Interviewer: What is the starting design, and how does it sit?

The target, a YbjN domain-containing protein from Gammaproteobacteria: MQPNTPSDSPSPLEQYIEQLRAMEIDIEAMDAQAARIRQDHLEFVLVVATDEPAFFQLMLPGVWQAADAANRLLLLETANDVMNTLKAAKLVVHNEAVHVSVEQFVEGPDQGVALIPGLLELLKSAVAEFQERLGMGEAPRVH

The starting minibinder: HPTRLDRLLDELEPEDRSFIEWLALRQGVDPRAFDDDNPDHQRVLRFLENVVEEFVLPQAARR

Predicted starting complex, target first:
């Protein structure tokens, strides 16, 4: 099952991958410390550093892109509103792009794996809420 | 004098550049203070290169 393991023991990330695949989550390694998860036409990045096995980062990049700085305040206000509404999710406005993530300290991979299915749903909800609020603030609704 | 990280970032579309810069920050490296000679920065760059190759570029090709 472990095609690119550098040692006899699986890395922290490899332990996540093995267990998440057993839960039928579509996950593939990209690096010794990063994997992509595909779900509902979205691609997430899971990062588990080998030297920080008690911490994971789950990211959904580029949920919004803006071409100019004039929209920055709107993006910041919308991201803040979503974070005030939802638990745990972080939304970051960086160079007029919006990225969504959650990061969690855990006792080990078993605990992290148990959290990830619910966190994937949380991140999808955060994206949907962000996009809906931004659409309401930018353009008239068409009827 | 562009750094090796600057060269990687210059090959990316703006939205992808934003993600990779953010990912660098999340790994403890400020892209504006990248030091080609710092071994910790070199390790993060290799990680970012793998994410670009395996995640960013395939998604960009599908756009």
């Amino acid at each position: 099952m472990q095609p690119n393991t550098p040692s006899d023991s699986p890395s922290p990330l490899e332990q996540y991958i093995e267990q998440l695949r057993a839960m039928e989550i579509d996950i593939e390694a990209m690096d010794a410390q990063a994997a992509r998860i595909r779900q509902d036409h979205l691609e997430f990045v899971l990062v588990v550093a080998t030297d920080e096995p008690a911490f994971f980062q789950l990211m959904l990049p580029g949920v919004w892109q803006a071409a100019d700085a004039a929209n920055r305040l709107l993006l910041l206000e919308t991201a803040n509103d979503v974070m005030n509404t939802l638990k745990a999710a972080k939304l970051v406005v960086h160079n007029e792009a919006v990225h969504v993530s959650v990061e969690q300290f855990v006792e080990g991979p078993d605990q992290g794996v148990a959290l990830i299915p619910g966190l994937l749903e949380l991140l999808k909800s955060a994206v949907a809420e962000f996009q809906e609020r931004l659409g309401m603030g930018e353009a008239p609704r068409v009827h | 004098h562009p750094t090796r990280l600057d060269r990687l970032l210059d090959e990316l579309e703006p939205e992808d550049r934003s993600f990779i810069e953010w990912l660098a920050l999340r790994q403890g490296v400020d892209p504006r203070a990248f030091d080609d000679d710092n071994p910790d920065h070199q390790r993060v760059l290799r990680f970012l290169e793998n994410v670009v190759e395996e995640f960013v570029l395939p998604q960009a090709a599908r756009r």

Designer: Its second and third helices lie across the target's strands and neighbouring loops. All structures and outcomes here are computed predictions, not measurements.

Interviewer: Round one is p.Phe19Tyr + p.Glu21Gln. The binder's Phe19 touches the target's Val45, Pro61 and His99; its Glu21 meets His94 and Asn95. Would these edits tighten or loosen the predicted grip?

Designer: Loosen it greatly, leaving no reliable pose. Tyrosine's hydroxyl may suit that largely nonpolar patch poorly, but either edit could be responsible.

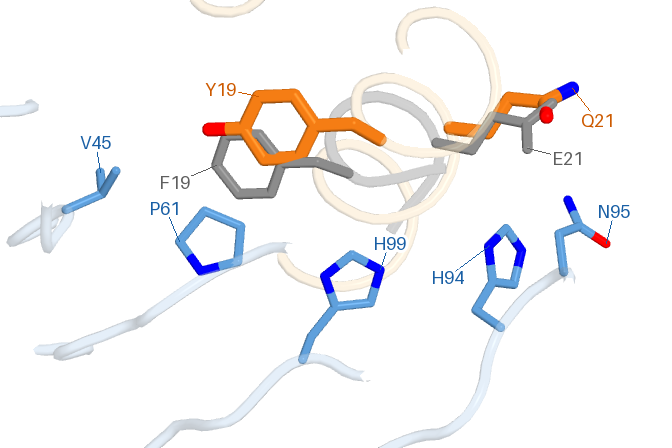
p.Phe19Tyr + p.Glu21Gln by the target's Pro61 and His94, with old side chains gray, new ones orange and target residues blue. Throughout, dashed lines are the polar contacts of just the one model drawn; the text counts only contacts that most of the models share.

Interviewer: Assume p.Val51Thr were introduced, where valine grazes the target's Ala34. Is binding predicted to drop?

Designer: Yes, it is. Threonine reaches the target's Met30, but the binder's Phe47 loses contact with Gln33 and Val47. A polar group probably fits these greasy neighbours badly.

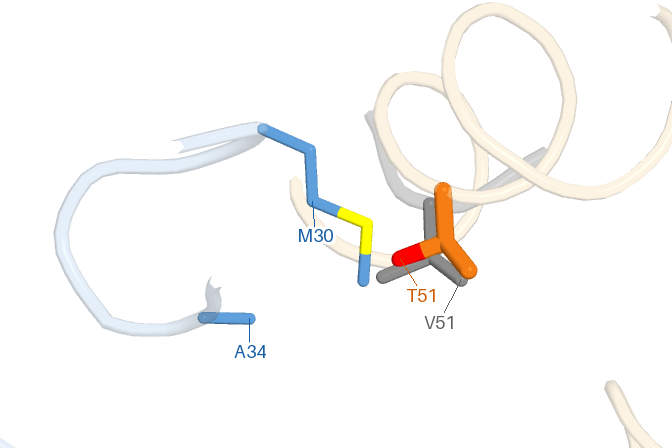
p.Val51Thr beside the target's Met30 and Ala34.

Interviewer: The binder's Glu15 rests against the target's Gln65. Would p.Glu15Ile likely compromise the hold?

Designer: Unlikely; the modelled hold tightens, making this the best design so far. Isoleucine keeps Gln65 and adds the target's Gly62, probably covering that loop better than a charged side chain.

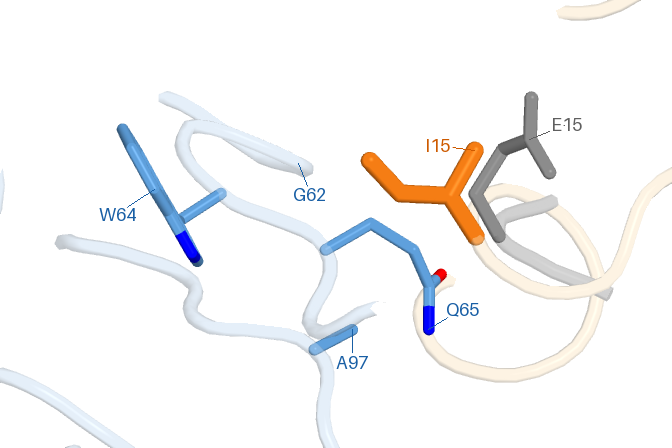
p.Glu15Ile near the target's Gly62 and Gln65.

Interviewer: Next, p.Val51Ile + p.Gln59Arg. The valine skims the target's Ala34, and the glutamine lies against Glu43. Tighter or looser?

Designer: Tighter, by prediction, and both edits carry forward. Isoleucine meets the target's Met30 without threonine's hydroxyl, and arginine forms a salt bridge with Glu43. Either could supply the gain.

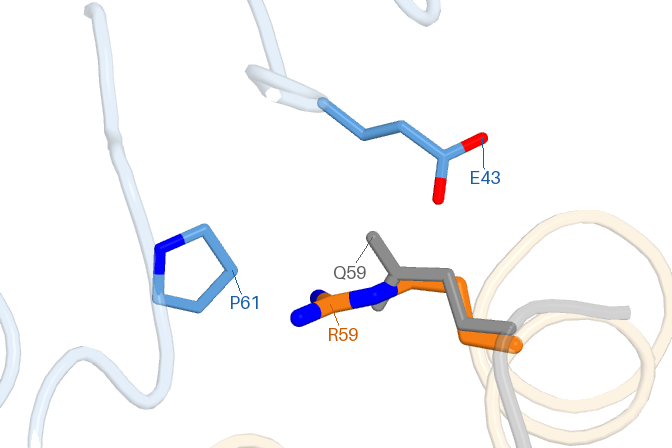
p.Gln59Arg by the target's Glu43 and Pro61.

Interviewer: Assume p.Ile15Val + p.Glu21Val + p.Trp22Gly + p.Phe55Leu. On the target, the old residues respectively touch Gly62 and Gln65; His94 and Asn95; Met59, Val92, His99 and Ser101; and Met30, Arg36, Glu43, Val45 and Pro61. Is binding predicted to drop?

Designer: Yes, sharply, with no dependable placement. Losing two broadly packed aromatic side chains is the likeliest cause, and glycine can also destabilize a helix.

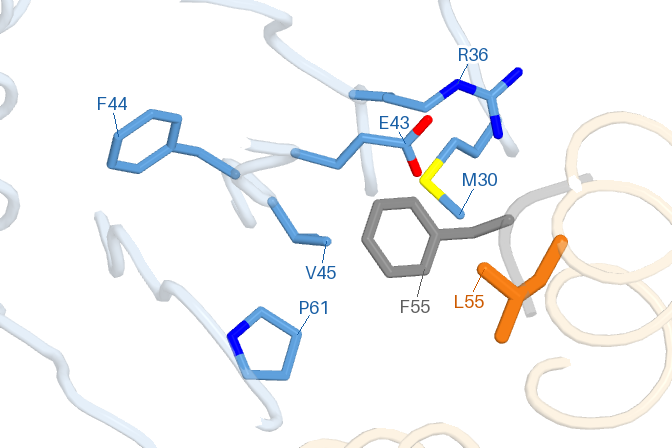
p.Phe55Leu among the target's Met30, Arg36, Glu43, Val45 and Pro61.

Interviewer: The binder's Asn50 hydrogen-bonds to the target's Asp31. Would p.Asn50Asp likely compromise the hold?

Designer: Unlikely; the predicted hold stays about the same, and the edit isn't kept. Aspartate still touches Asp31, but trades the hydrogen bond for neighbouring negative charges. The contacts don't explain this tolerance.

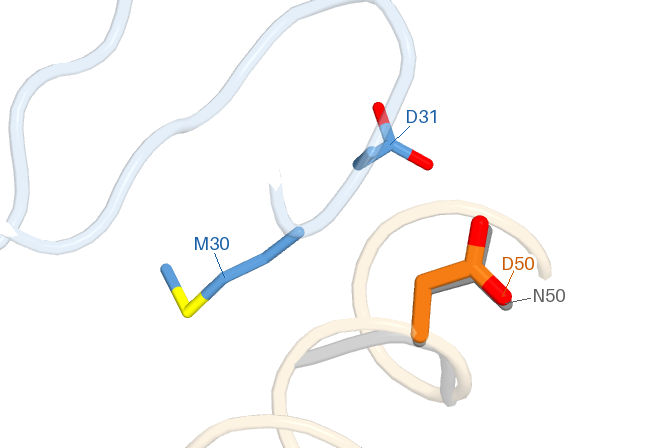
p.Asn50Asp beside the target's Met30 and Asp31.

Interviewer: Consider p.Phe19His + p.Glu21Tyr + p.Arg26Lys + p.Phe55Leu. The old residues meet, in order, the target's Pro61, His94 and Asn95, Glu103 through a salt bridge near Lys90, and the patch around Val45. Would the grip tighten or loosen?

Designer: It is predicted to loosen drastically, without a trustworthy pose. Leucine at binder position 55 again accompanies a steep fall, though any of these edits could contribute.

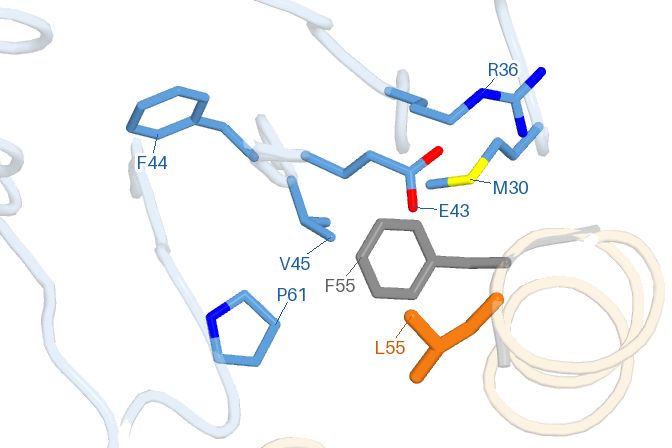
p.Phe55Leu, overlaid on the earlier design's pose, near the target's Met30, Val45 and Pro61.

Interviewer: Assume p.Ser18Thr + p.Phe19Leu + p.Glu21Asp + p.Phe55Ile. Serine hydrogen-bonds to the target's His94 and His99; the others touch Pro61, His94 and Asn95, and the Val45 patch. Does predicted binding drop?

Designer: Yes. Threonine keeps a hydrogen bond to His94's backbone but loses His99. Leucine retains Pro61, the shorter aspartate hardly reaches its partners, and isoleucine touches only Glu43. These thinner contacts probably add up.

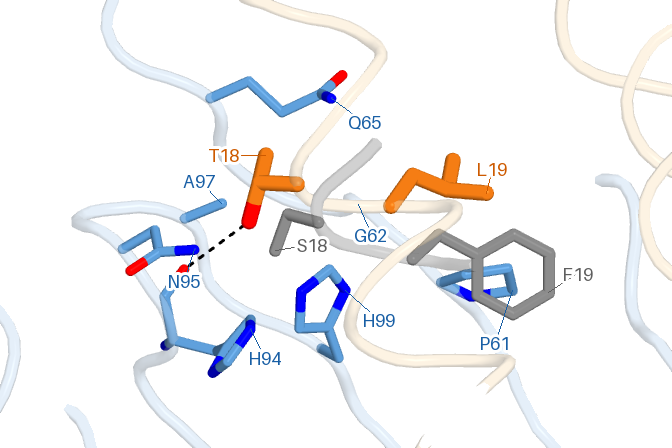
p.Ser18Thr + p.Phe19Leu near the target's Pro61, His94 and His99.

Interviewer: The binder's Ile15 covers the target's Gly62 and Gln65; its Glu54 touches Met30 and makes a backbone hydrogen bond to Arg36. Would p.Ile15Val + p.Glu54Val likely compromise the hold?

Designer: Unlikely; the computed hold is roughly level, so neither is adopted. The valines preserve those contacts, and Val15 adds a backbone hydrogen bond to Gln65. Small branched side chains apparently suffice at both positions.

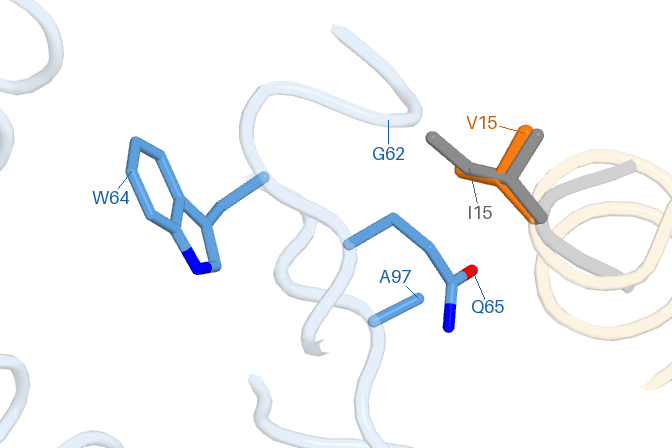
p.Ile15Val by the target's Gly62 and Gln65.

Interviewer: What about p.Phe47Trp + p.Glu54Asp? The phenylalanine sits against the target's Asp31, Gln33, Ala34 and Val47, the glutamate by Met30 and Arg36. Tighter or looser?

Designer: Much looser in the prediction. Aspartate keeps glutamate's partners, but tryptophan retains only Asp31 and Val47. The binder's Ile51 loses Met30, and its Arg59 loses the salt bridge. The bigger ring may displace the third helix, although it isn't tested alone.

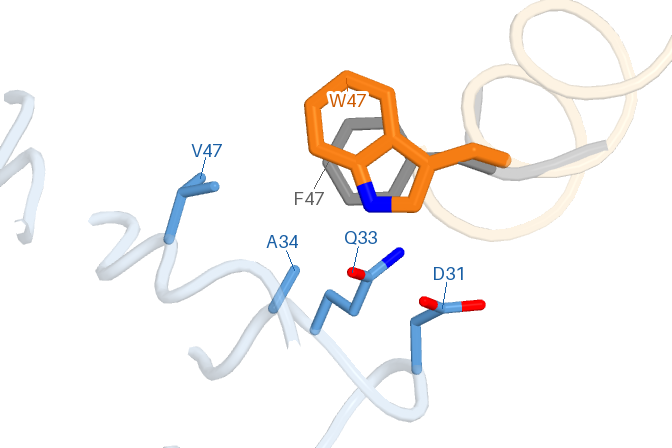
p.Phe47Trp among the target's Asp31, Gln33, Ala34 and Val47.

Interviewer: Assume p.Pro14Trp + p.Phe19Tyr + p.Leu23Gln + p.Glu54Ala. The old residues respectively brush the target's Gln65 and touch Pro61, Met59, and Met30 with Arg36. Is binding predicted to drop?

Designer: Yes, steeply. Tryptophan settles on Gln65, tyrosine adds Met59 and His99, and the others keep their partners, so lost contacts don't explain it. Polar groups against the target's nonpolar Met59 may be costly.

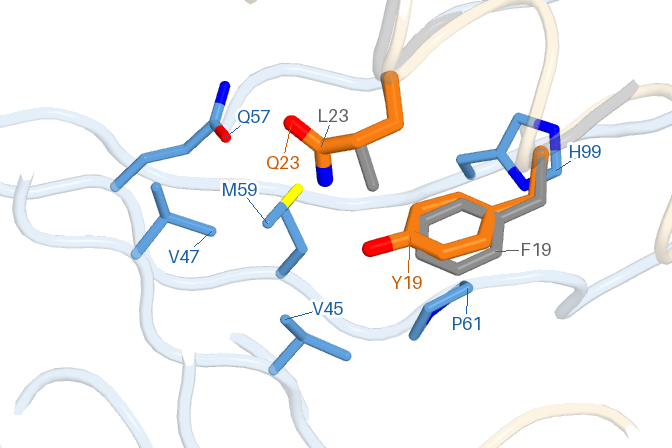
p.Phe19Tyr + p.Leu23Gln near the target's Met59, Pro61 and His99.

Interviewer: Take p.Arg7Glu + p.Glu11Gly + p.Val44Leu + p.Asn50Asp. Only the asparagine steadily touches the target, at Asp31. Would these likely compromise the hold?

Designer: Unlikely; the hold is predicted to tighten, and all four enter the best design so far. Asp50 adjoins the target's Asp31, the other three remain without steady contact, and the binder's Arg26 gains a backbone hydrogen bond to Gln57. Since p.Asn50Asp alone changes little, the others may help indirectly, perhaps through the binder's fold.

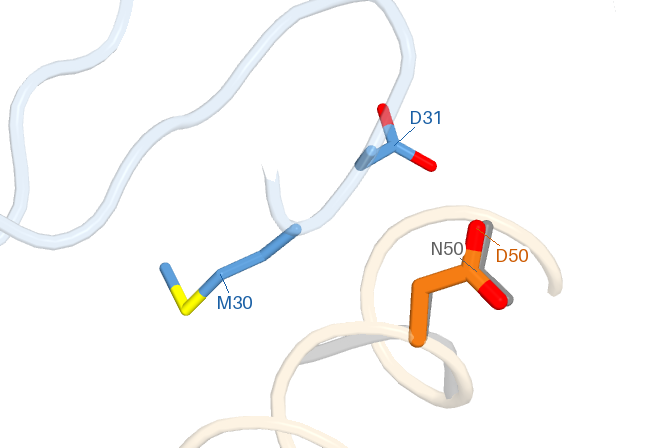
p.Asn50Asp next to the target's Met30 and Asp31.

Interviewer: The binder's Leu23 lies on the target's Met59. Would p.Leu23His tighten or loosen the grip?

Designer: Loosen it greatly, as modelled. Histidine still touches Met59, but the binder's Arg26 and Gln27 lose hydrogen bonds to the target's Gln57, and its Ile51 loses Met30. This spot seems to need a nonpolar side chain, consistent with the glutamine variant.

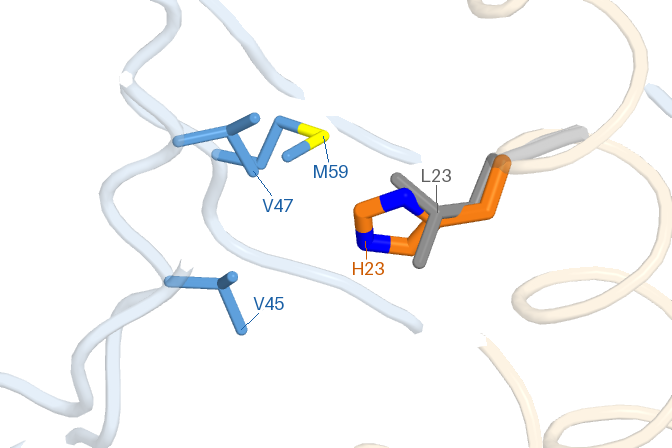
p.Leu23His by the target's Val45, Val47 and Met59.

Interviewer: Assume p.Arg26Trp. Arginine bonds to the target's Gln57 and pairs with Glu103, near Lys90. Is binding predicted to drop?

Designer: Yes. Tryptophan rests on the target's Phe55, Gln57 and Glu103 and hydrogen-bonds to Gln57, but cannot form the salt bridge. The binder's Gln27 hydrogen bond and Arg59 salt bridge also disappear. Extra packing apparently doesn't repay those losses.

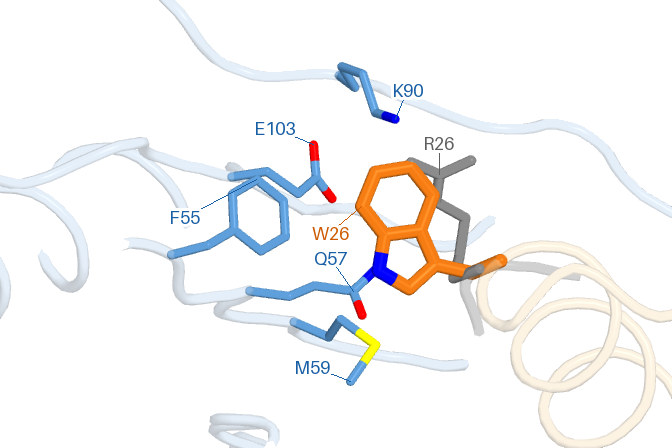
p.Arg26Trp among the target's Phe55, Gln57, Lys90 and Glu103.

Interviewer: The binder's Asp50 touches the target's Asp31, and the binder's Phe55 spans the Val45 patch. Would p.Asp50Glu + p.Phe55Asn likely compromise the hold?

Designer: Yes, severely, by prediction. Glutamate stays on Asp31, but asparagine keeps only Met30, and the binder's Arg59 leaves Glu43. Probably a small polar group cannot replace the ring, though neither edit is isolated.

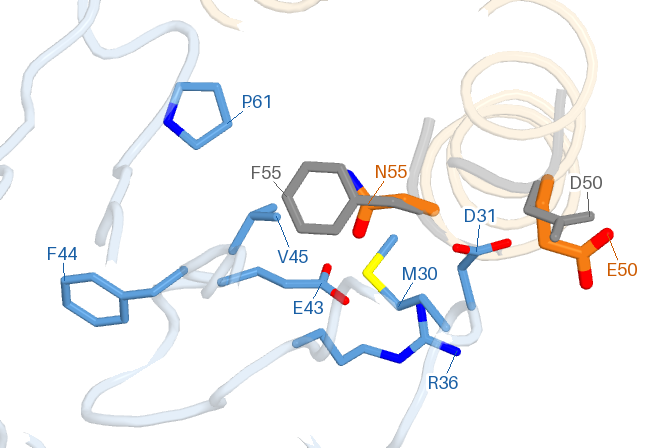
p.Asp50Glu + p.Phe55Asn near the target's Met30, Asp31, Glu43 and Val45.

Interviewer: Now p.Ile15Gln + p.Ser18Ala + p.Leu25Phe + p.Glu54Ala. On the target, isoleucine covers Gly62 and Gln65, serine bonds to His94 and His99, leucine grazes His94, and glutamate meets Met30 and Arg36. Tighter or looser?

Designer: Far looser in the model. Phenylalanine gains packing on His94 and Ala54 keeps its partners, but glutamine scarcely reaches Gln65 and Ala18 has no hydroxyl for hydrogen bonding. Those two losses plausibly dominate.

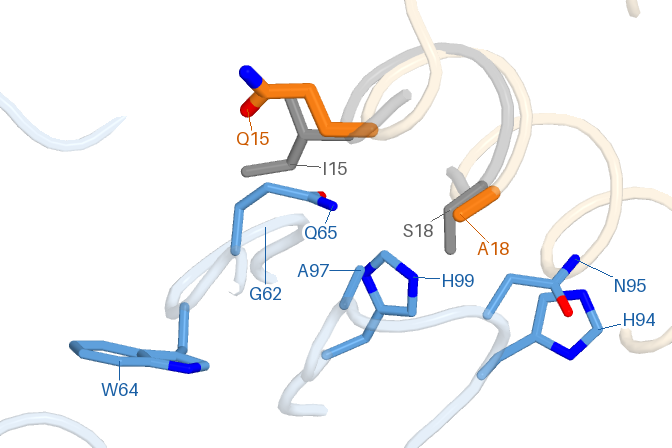
p.Ile15Gln + p.Ser18Ala near the target's Gln65, His94 and His99.

Interviewer: Which design comes out best overall?

Designer: The one from round twelve, carrying p.Arg7Glu + p.Glu11Gly + p.Glu15Ile + p.Val44Leu + p.Asn50Asp + p.Val51Ile + p.Gln59Arg. Its predicted binding is far better than the start's, with a confidently modelled interface.

Its sequence: HPTRLDELLDGLEPIDRSFIEWLALRQGVDPRAFDDDNPDHQRLLRFLEDIVEEFVLPRAARR

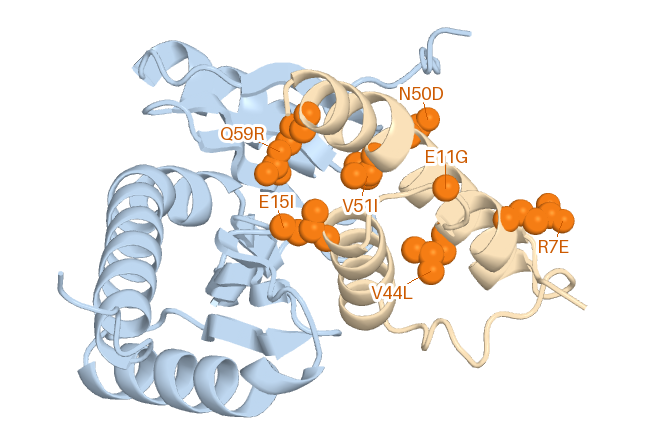
The final complex, target pale blue and binder pale orange, with side chains that differ from the start as orange spheres.

Interviewer: What does this target want from a binder?

Designer: The predictions favor a nonpolar core: the binder's Trp22 and Leu23 on the target's Met59, Phe19 on Pro61, Phe47 by Ala34, and Phe55 across the Val45 patch. Evidence for those aromatics comes from combined edits. Binder position 15 suits isoleucine or valine, and position 51 suits isoleucine.

Around that core, they favor the binder's Ser18 bonding to the target's His94 and His99, Glu21 reaching Asn95, Arg26 pairing with Glu103, and Arg59 and Arg62 facing Glu43. Binder positions 50 and 54 tolerate some change.

They argue against polar side chains at binder positions 23 and 51, shrinking the central aromatics, or trading the salt bridge at position 26 for bulk.